Reading a Cupin Surface, One Substitution at a Time

The target is a cupin from Desulfovibrionaceae, and the sequence shown may be only one domain of it. Its binding site poses a mixed chemical problem. Phe17, Pro18, Met23, Trp33, Tyr66 and Tyr67 offer greasy and aromatic surface, while Lys16, Asp133 and Glu135 bring charge, and stretches of exposed backbone ask for hydrogen bonds. A binder has to satisfy all three at once. The binder here is a 74-residue miniprotein. Every structure and every outcome below comes from a computer model's judgement of the interface, not from an experiment.

Target sequence: MIAKNVMDVAGVRIDKFPYKGEMHEVKGVTVRWLSKVGNDANGQPEYGLRHFTVEPGGLIPAHNHYYLQTLCIVSGQFECLSYDPDTNEPVDSKICGPGDWVYSESMEPHGMRNLSETEPGTFLCCICSVYGDQETI

Starting binder, the first incumbent: GPPLTADELERLFKEELGLDVQRNNPSERKVVFNVRGPDGDVSSITDEDYERLKELVRQFKEDNPGIKVYINYI

Modelled complex:
């Protein structure tokens, strides 16, 4: 059993993220990896749990990934968005506070911003591999 | 030259670009690369290495038209 406080885990600053062939600015974001993402034999992540701190006015721009993702707000207020993958226009937007959660499908473009100009926001983010084409016994 | 294989693409990501890479094959028609920059995060990938990464992926797709490739930046 591993039981620790999130603040005992070293934070990693994320300043940019690729999307559709370009690097996009990520503003005010620190990630802490809480659970191990599979460094097992074959190097495959089975799941990951991450903690995010987003500074006042911080931004995670539109992006996507193959893995599935559910995030849950721990503190603060966020605008959470999804985007049309062809036009890059927002197609949905929700204001999310503590206890609210957002599921993102494989490759679904999504982003978020901290709505506070004065307070940081935090959320937990669970990710896992997609196994849809592989037979399970 | 010889067609670019998933094994060779992984090697080039690691050795030419210095990336921390893990590969997952969800099916025979899909390959997924989980990629971090040389300092262990996506922000450490330089613009030059990102351009090279995109070119390698383009070449892989040309050499393997029946396979979908996905890059997860971590």
């Amino acid at each position: 059993m591993i039981a620790k406080n999130v603040m005992d885990v070293a934070g990693v600053r994320i300043d940019k993220f690729p999307y559709k062939g370009e690097m996009h600015e990520v503003k005010g974001v620190t990630v802490r990896w809480l659970s191990k993402v599979g460094n097992d034999a074959n190097g495959q992540p089975e799941y990951g749990l991450r903690h995010f701190t987003v500074e006042p006015g911080g931004l995670i721009p539109a992006h996507n990934h193959y893995y599935l993702q559910t995030l849950c707000i721990v503190s603060g207020q966020f605008e959470c968005l999804s985007y049309d993958p062809d036009t890059n226009e927002p197609v949905d937007s929700k204001i999310c506070g503590p206890g609210d959660w957002v599921y993102s499908e494989s490759m679904e473009p999504h982003g978020m911003r901290n709505l506070s100009e004065t307070e940081p926001g935090t959320f937990l983010c669970c990710i896992c591999s997609v196994y849809g084409d592989q037979e399970t016994i | 030259g010889p067609p670019l294989t998933a094994d060779e693409l992984e090697r080039l990501f690691k050795e030419e670009l210095g990336l921390d890479v893990q590969r997952n094959n969800p099916s025979e028609r899909k390959v997924v690369f989980n990629v971090r920059g040389p300092d262990g995060d996506v922000s450490s990938i330089t613009d030059e290495d990102y351009e090279r990464l995109k070119e390698l992926v383009r070449q892989f797709k040309e050499d393997n038209p029946g396979i979908k490739v996905y890059i997860n930046y971590i």

Problem. The first step makes three substitutions in the binder together: Arg23Phe in strand 1, Ser27Tyr in a loop and Tyr73Met in strand 3. How does the trio compare with the incumbent?

Solution. It scores far below the incumbent, which stays. In the incumbent, Tyr73 lies against the target's Phe17 and Pro18, Ser27 touches Asp133, and Arg23 has no lasting contact. With the trio, the model finds no binding arrangement it trusts. Losing the aromatic ring at 73 may contribute, but the three changes cannot be separated here.

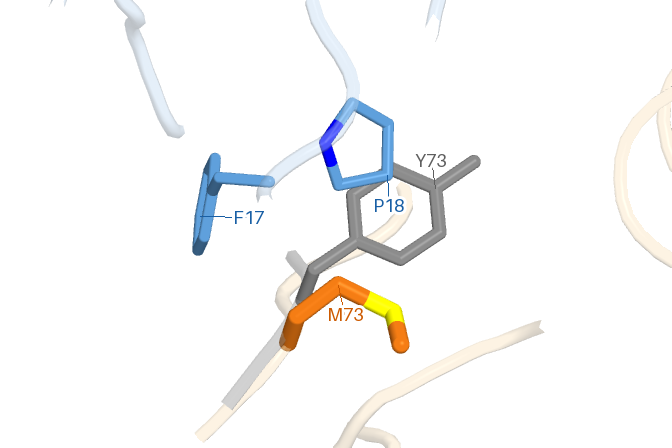
Close-up of Tyr73Met, laid onto the earlier design's pose, with target residues Phe17 and Pro18; the old side chain is gray, the new one orange and the target blue. Dashes in these pictures mark polar contacts in a single prediction; only those that persist from model to model count as bonds in the text.

Problem. Pro26 sits in a binder loop. What does Pro26Phe do?

Solution. The substitution is predicted to bind far worse, so the incumbent stays. Pro26 rests on the target's Tyr66, and with Phe26 the modelled complex loses its definition. Phenylalanine is much larger than proline, and the likely reading is that this spot has no room for the extra bulk.

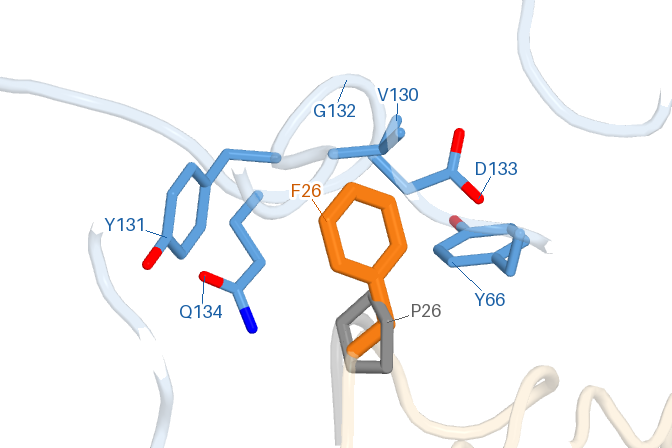
Close-up of Pro26Phe, laid onto the earlier design's pose, with target residues Tyr66 and Val130 to Gln134.

Problem. Tyr50 lies in helix 2 of the binder. Does Tyr50Phe, which removes only a hydroxyl group, matter?

Solution. It scores level with the incumbent, which is kept. Phe50 covers the same target residues as Tyr50 did: Pro18, Gly21, Glu22 and Met23. Elsewhere, the binder's Pro26 gains contact and a backbone hydrogen bond with the target's Gly132, while the binder's Arg36 comes near the target's Lys36, a like charge. The ring, rather than the hydroxyl, is probably what counts at position 50.

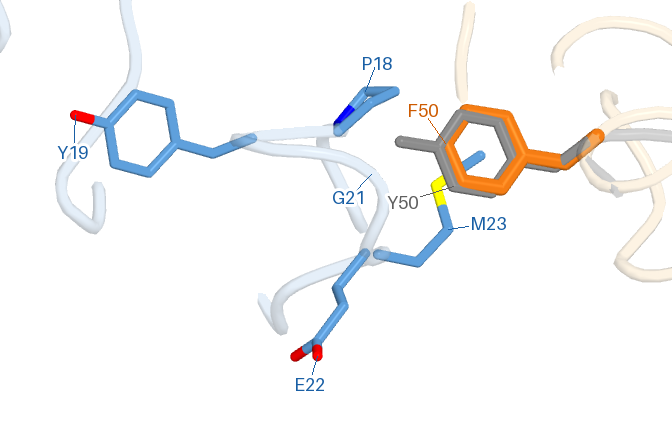
Close-up of Tyr50Phe with target residues Pro18, Tyr19, Gly21, Glu22 and Met23.

Problem. The same helix position now receives a long, charged side chain, Tyr50Arg. What follows?

Solution. This step is computed to be strongly unfavorable, and the incumbent stays. Tyr50's contacts with Pro18, Gly21, Glu22 and Met23 have no dependable replacement, because the model cannot place the complex with confidence. Arginine has no aromatic ring and carries a charge, which presumably suits the nonpolar Pro18 and Met23 poorly, even with Glu22 nearby.

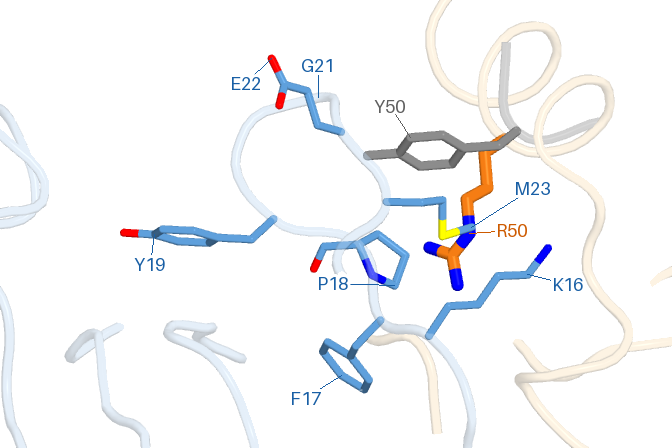
Close-up of Tyr50Arg, laid onto the earlier design's pose, with target residues Lys16, Phe17, Pro18, Tyr19, Gly21, Glu22 and Met23.

Problem. Asn25 is a loop residue next to Pro26. How does Asn25Arg fare?

Solution. It comes out ahead in the prediction and becomes the new incumbent. Asn25 has no lasting contact with the target, and Arg25 makes only a glancing one with Gln44. Nearby, the binder's Lys30 now touches Tyr66 while Pro26 lets go of it. These small exchanges do not explain the gain.

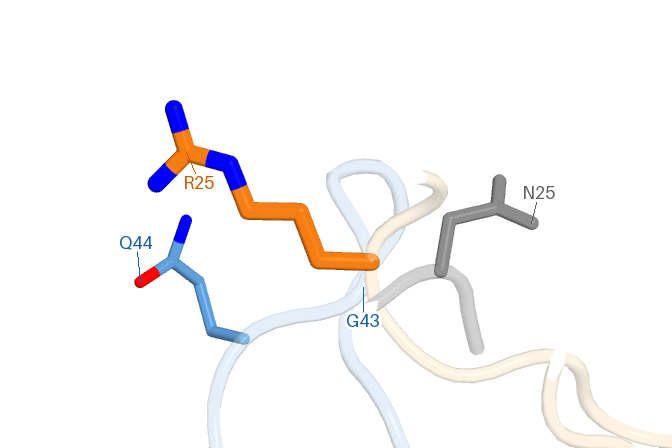
Close-up of Asn25Arg with target residues Gly43 and Gln44.

Problem. Asn34 is in strand 2. Asn34Gln lengthens the side chain by one carbon and keeps its amide. Is that useful?

Solution. It scores below the incumbent and is not carried forward. Asn34 has no steady partner, whereas Gln34 touches the target's Gln44 and Tyr67 and hydrogen-bonds to Tyr67. Other gains appear too, including a salt bridge from Arg25 to the target's Glu46. But Val42 loses Ile14 and Pro18, and the backbone of Ile45 loses its hydrogen bond to Lys16. The new local contacts probably do not repay those losses.

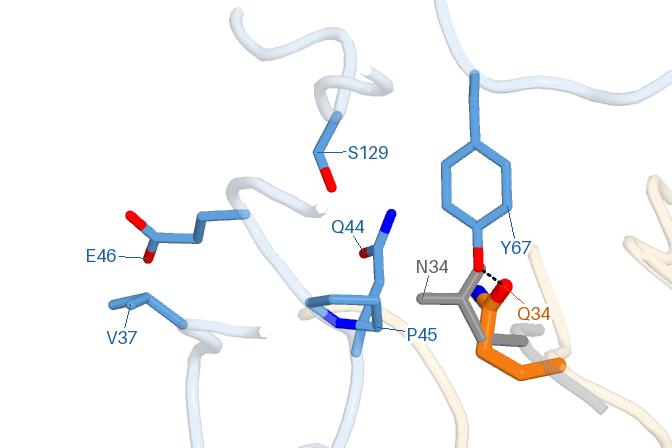
Close-up of Asn34Gln with target residues Val37, Gln44, Pro45, Glu46, Tyr67 and Ser129.

Problem. With Arg25 now in place, Tyr50Phe is tried again in helix 2. Does the new background change the answer?

Solution. No: the prediction is again a tie, and the incumbent is retained. Phe50 keeps the contacts of Tyr50 with Pro18, Gly21, Glu22 and Met23. This again suggests that the hydroxyl adds little.

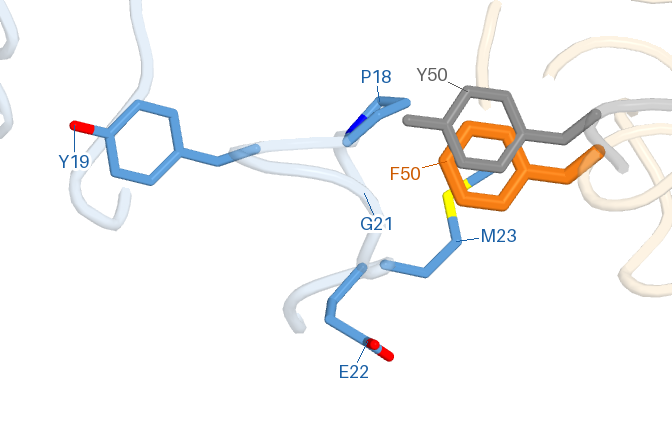
Close-up of Tyr50Phe with target residues Pro18, Tyr19, Gly21, Glu22 and Met23.

Problem. Three substitutions arrive together: Val32Ile in strand 2, Val42Leu in a loop and Lys54Leu in helix 2. What is their joint effect?

Solution. Together they are predicted to bind far worse, leaving the incumbent in place. Val32 had touched Tyr66, Val42 had sat against Ile14, Phe17 and Pro18, and the Lys54 side chain had hydrogen-bonded to the backbone of Gly21. None of these survives in a pose the model trusts. Leucine cannot make the hydrogen bond of Lys54, which may be part of the cost, though the step does not isolate it.

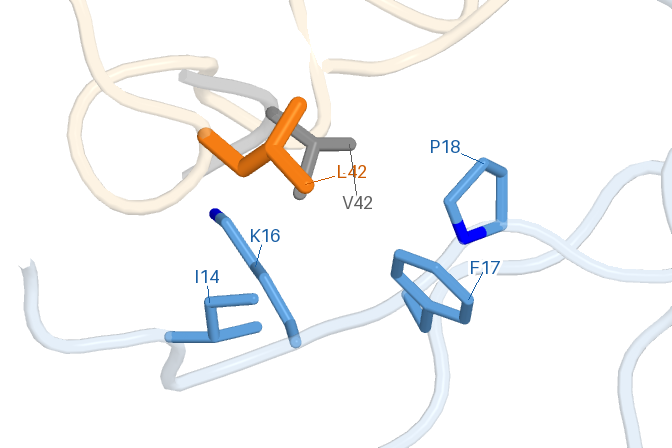
Close-up of Val42Leu with target residues Ile14, Lys16, Phe17 and Pro18.

Problem. Asn72 belongs to strand 3. Can histidine, also polar, stand in for it as Asn72His?

Solution. The substitution comes out far behind in the prediction, and the incumbent stays. The side chain of Asn72 hydrogen-bonds to the backbone of the target's Tyr66 and Tyr67 and lies against both residues. His72 leaves the model without a credible complex. Its bulkier ring probably cannot take over the compact amide's role.

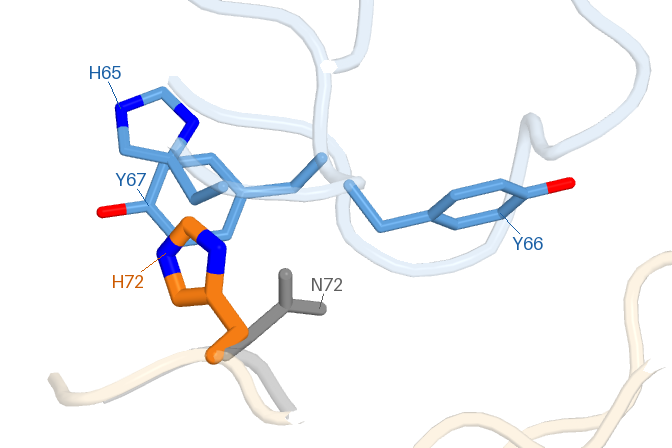
Close-up of Asn72His, laid onto the earlier design's pose, with target residues His65, Tyr66 and Tyr67.

Problem. Lys30 is in strand 2. What happens with Lys30Asn?

Solution. It is computed to be unfavorable, so the incumbent is unchanged. Lys30 touches Tyr66 in the incumbent, and Asn30 gives that up for a hydrogen bond to Asp133. Asparagine is shorter and uncharged, so it is likely a weaker partner for a site that pairs an aromatic ring with an acid.

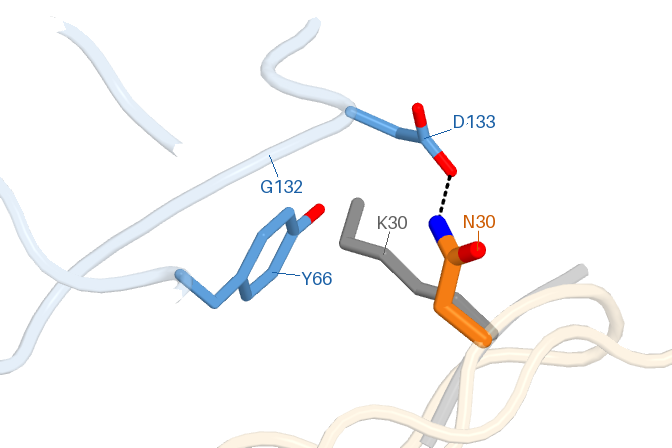
Close-up of Lys30Asn with target residues Tyr66, Gly132 and Asp133.

Problem. Another trio combines Arg23Gln in strand 1, Val42Arg in a loop and Tyr50His in helix 2. How does it score?

Solution. It scores far below the incumbent, which holds its place. Arg23 had only grazed Gly43, but Val42 had covered Ile14, Phe17 and Pro18, and Tyr50 had covered Pro18, Gly21, Glu22 and Met23. The model offers no reliable pose for the trio. Placing more polar side chains against nonpolar surface at 42 and 50 is a plausible cause, with the shares unknown.

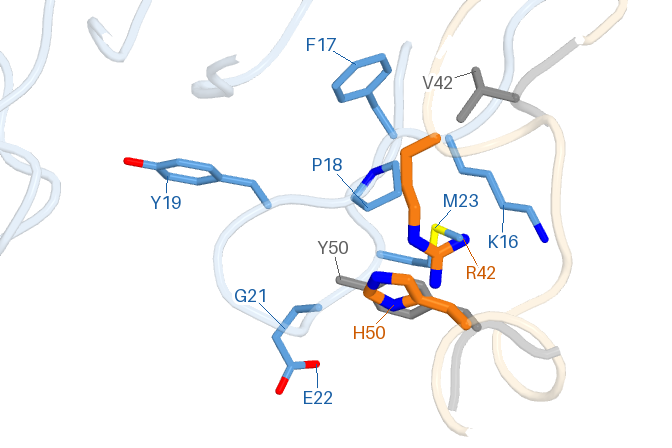
Close-up of Tyr50His and Val42Arg, laid onto the earlier design's pose, with target residues Lys16, Phe17, Pro18, Tyr19, Gly21, Glu22 and Met23.

Problem. Ile74 is the binder's final residue, in a loop. What does Ile74Tyr change?

Solution. It is predicted to bind better and becomes the incumbent. Ile74 touches the target's Trp33, while Tyr74 touches both Trp33 and Tyr67. The binder's Gln22 also picks up Asp40. A larger, aromatic side chain likely suits this aromatic pair better than isoleucine does.

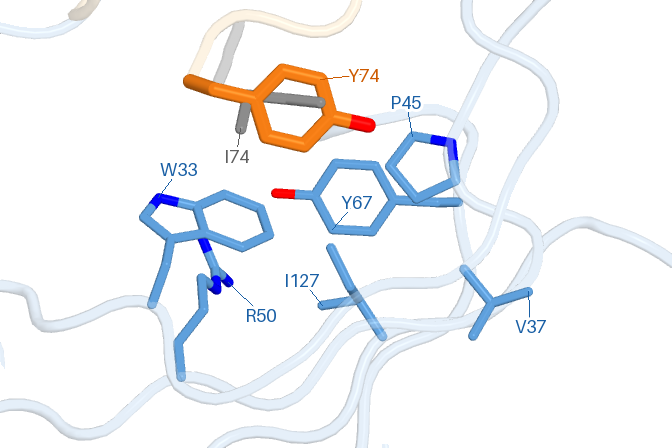
Close-up of Ile74Tyr with target residues Trp33, Val37, Pro45, Arg50, Tyr67 and Ile127.

Problem. Arg36, in strand 2, lies near the target's Lys36, a like charge. Does Arg36Leu, which removes that charge, help?

Solution. It falls far behind in the prediction, and the incumbent stays. Leu36 finds no steady partner and the whole pose shifts. Contacts from Gln22 to Asp40, Lys30 to Asp133 and Asp41 to Ile14 disappear. Relief from the like charge would suggest the opposite result, and the contacts do not show why the pose moves.

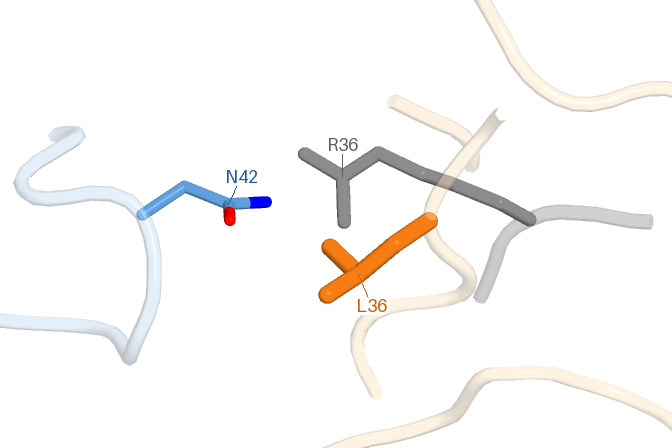
Close-up of Arg36Leu, with the old binder laid onto the new pose, and target residue Asn42.

Problem. Three nonpolar side chains go in together: Lys30Leu in strand 2, with Asp41Ile and Val42Leu in a loop. Is the greasier surface an advantage?

Solution. The combination is computed to be strongly unfavorable, and the incumbent remains. Lys30 had met Tyr66 and Asp133, Asp41 had met Val12 and Ile14, and Val42 had met Ile14, Phe17 and Pro18. No trustworthy pose replaces them. Losing the positive charge beside Asp133 may hurt, but no single change can be blamed.

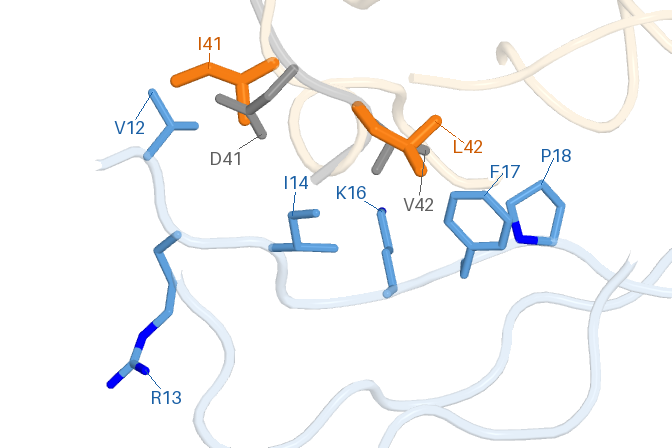
Close-up of Val42Leu and Asp41Ile with target residues Val12, Arg13, Ile14, Lys16, Phe17 and Pro18.

Problem. Asp41Asn, in the same loop, removes a charge and nearly preserves the shape. What is the effect?

Solution. The two designs are predicted to be equivalent, and the incumbent is kept. Asn41 still touches Val12 and its side chain gains a hydrogen bond to the backbone of Arg13, but contact with Ile14 goes. Ser43 also loses a hydrogen bond to Asp15, and Gln22 moves from Asp40 to Asn42. Gains and losses appear to cancel.

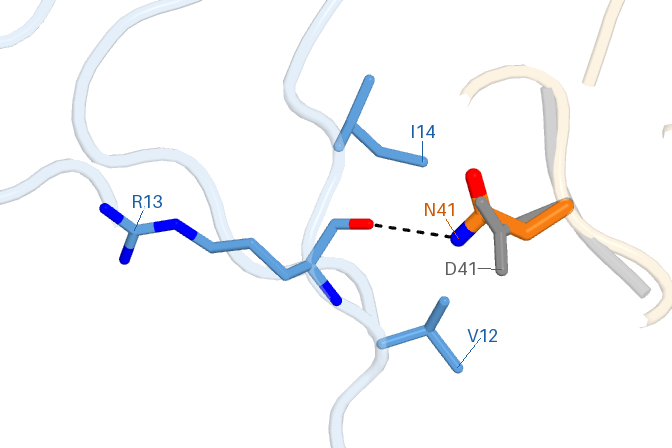
Close-up of Asp41Asn with target residues Val12, Arg13 and Ile14.

Problem. Strand 2 is revisited with Asn34His. Does a ring do any good here?

Solution. It makes no real difference to the prediction, so the incumbent stays. Asn34 touches the target's Gln44, and His34 touches Pro45 instead. One modest contact seems to stand in for another.

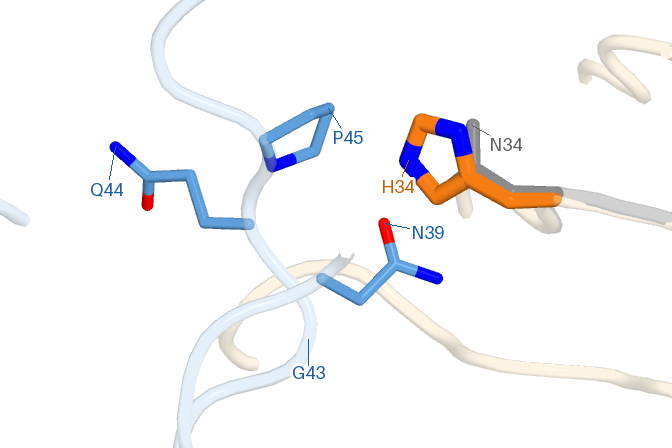
Close-up of Asn34His with target residues Asn39, Gly43, Gln44 and Pro45.

Problem. Tyr73 in strand 3 is now changed alone, as Tyr73Leu. Is a nonpolar side chain enough?

Solution. It is predicted to bind far worse, and the incumbent stands. Tyr73 lies against Phe17 and Pro18, and with Leu73 the model no longer commits to a complex. Leucine is nonpolar but has no ring, so an aromatic side chain is probably what this spot needs.

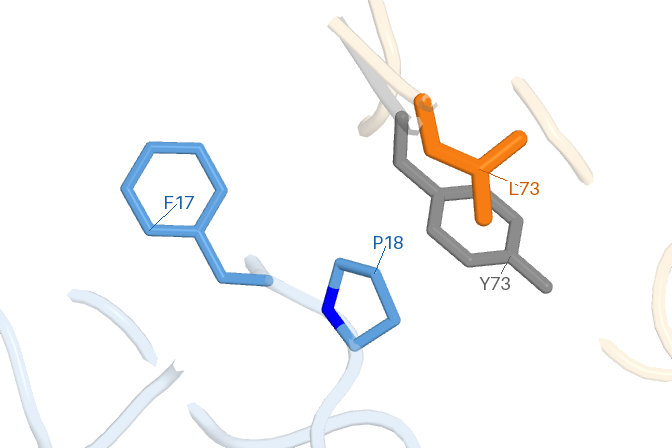
Close-up of Tyr73Leu with target residues Phe17 and Pro18.

Problem. Arg23Phe and Asn24Ser in strand 1 are combined with Lys68Glu in strand 3. Where does this trio land?

Solution. It scores above the incumbent and replaces it. The direct contacts are thin: Phe23 grazes Asn42 where Arg23 had grazed Gly43 and Gln44, Ser24 only brushes Asn42 and Gln44 where Asn24 had hydrogen-bonded to Gln44, and position 68 touches nothing before or after. Pro26 regains Tyr66, while Gln22 loses Asp40 and Lys30 loses Tyr66. The contacts do not explain the gain, and it belongs to the three together.

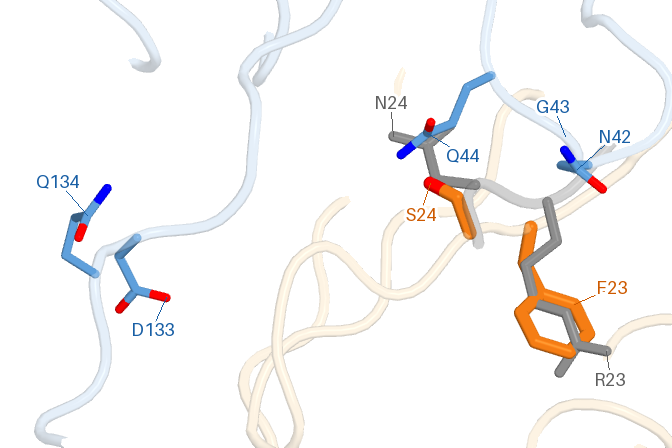
Close-up of Asn24Ser and Arg23Phe with target residues Asn42, Gly43, Gln44, Asp133 and Gln134.

This last incumbent is the best design overall, predicted to bind far better than the starting one. It carries Arg23Phe, Asn24Ser, Asn25Arg, Lys68Glu and Ile74Tyr.

Final binder: GPPLTADELERLFKEELGLDVQFSRPSERKVVFNVRGPDGDVSSITDEDYERLKELVRQFKEDNPGIEVYINYY

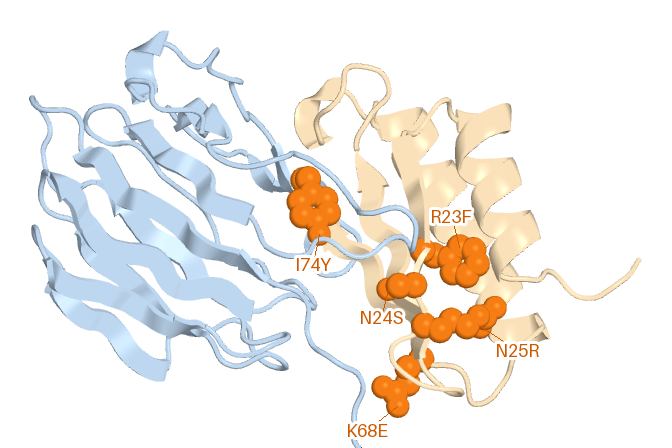
The whole final complex, with the target pale blue, the binder pale orange and the side chains that differ from the start shown as orange spheres.

What does this target want from a binder? The predictions favor aromatic side chains at three places: position 50, over Pro18 and Met23, where Phe equals Tyr but Arg fails; position 73, over Phe17 and Pro18, where Leu fails; and position 74, where Tyr beats Ile beside Trp33 and Tyr67. They favor compact residues at two more, Pro26 against Tyr66 and Asn72 on the backbone there, and the larger replacements tried should be avoided. Lys30 suits Asp133 better than Asn does. Val42 is best left alone, though its replacements failed only in company. In the final model, Asp47 pairs with Lys16 and Lys54 holds the backbone of Gly21; the first was never varied, the second only within a group. Position 41 accepts Asp or Asn, and position 34 accepts Asn or His but not Gln. Arg25 is favored and Arg36 is worth keeping, both for reasons the contacts leave open, and the changes at 23, 24 and 68 are supported only as a set.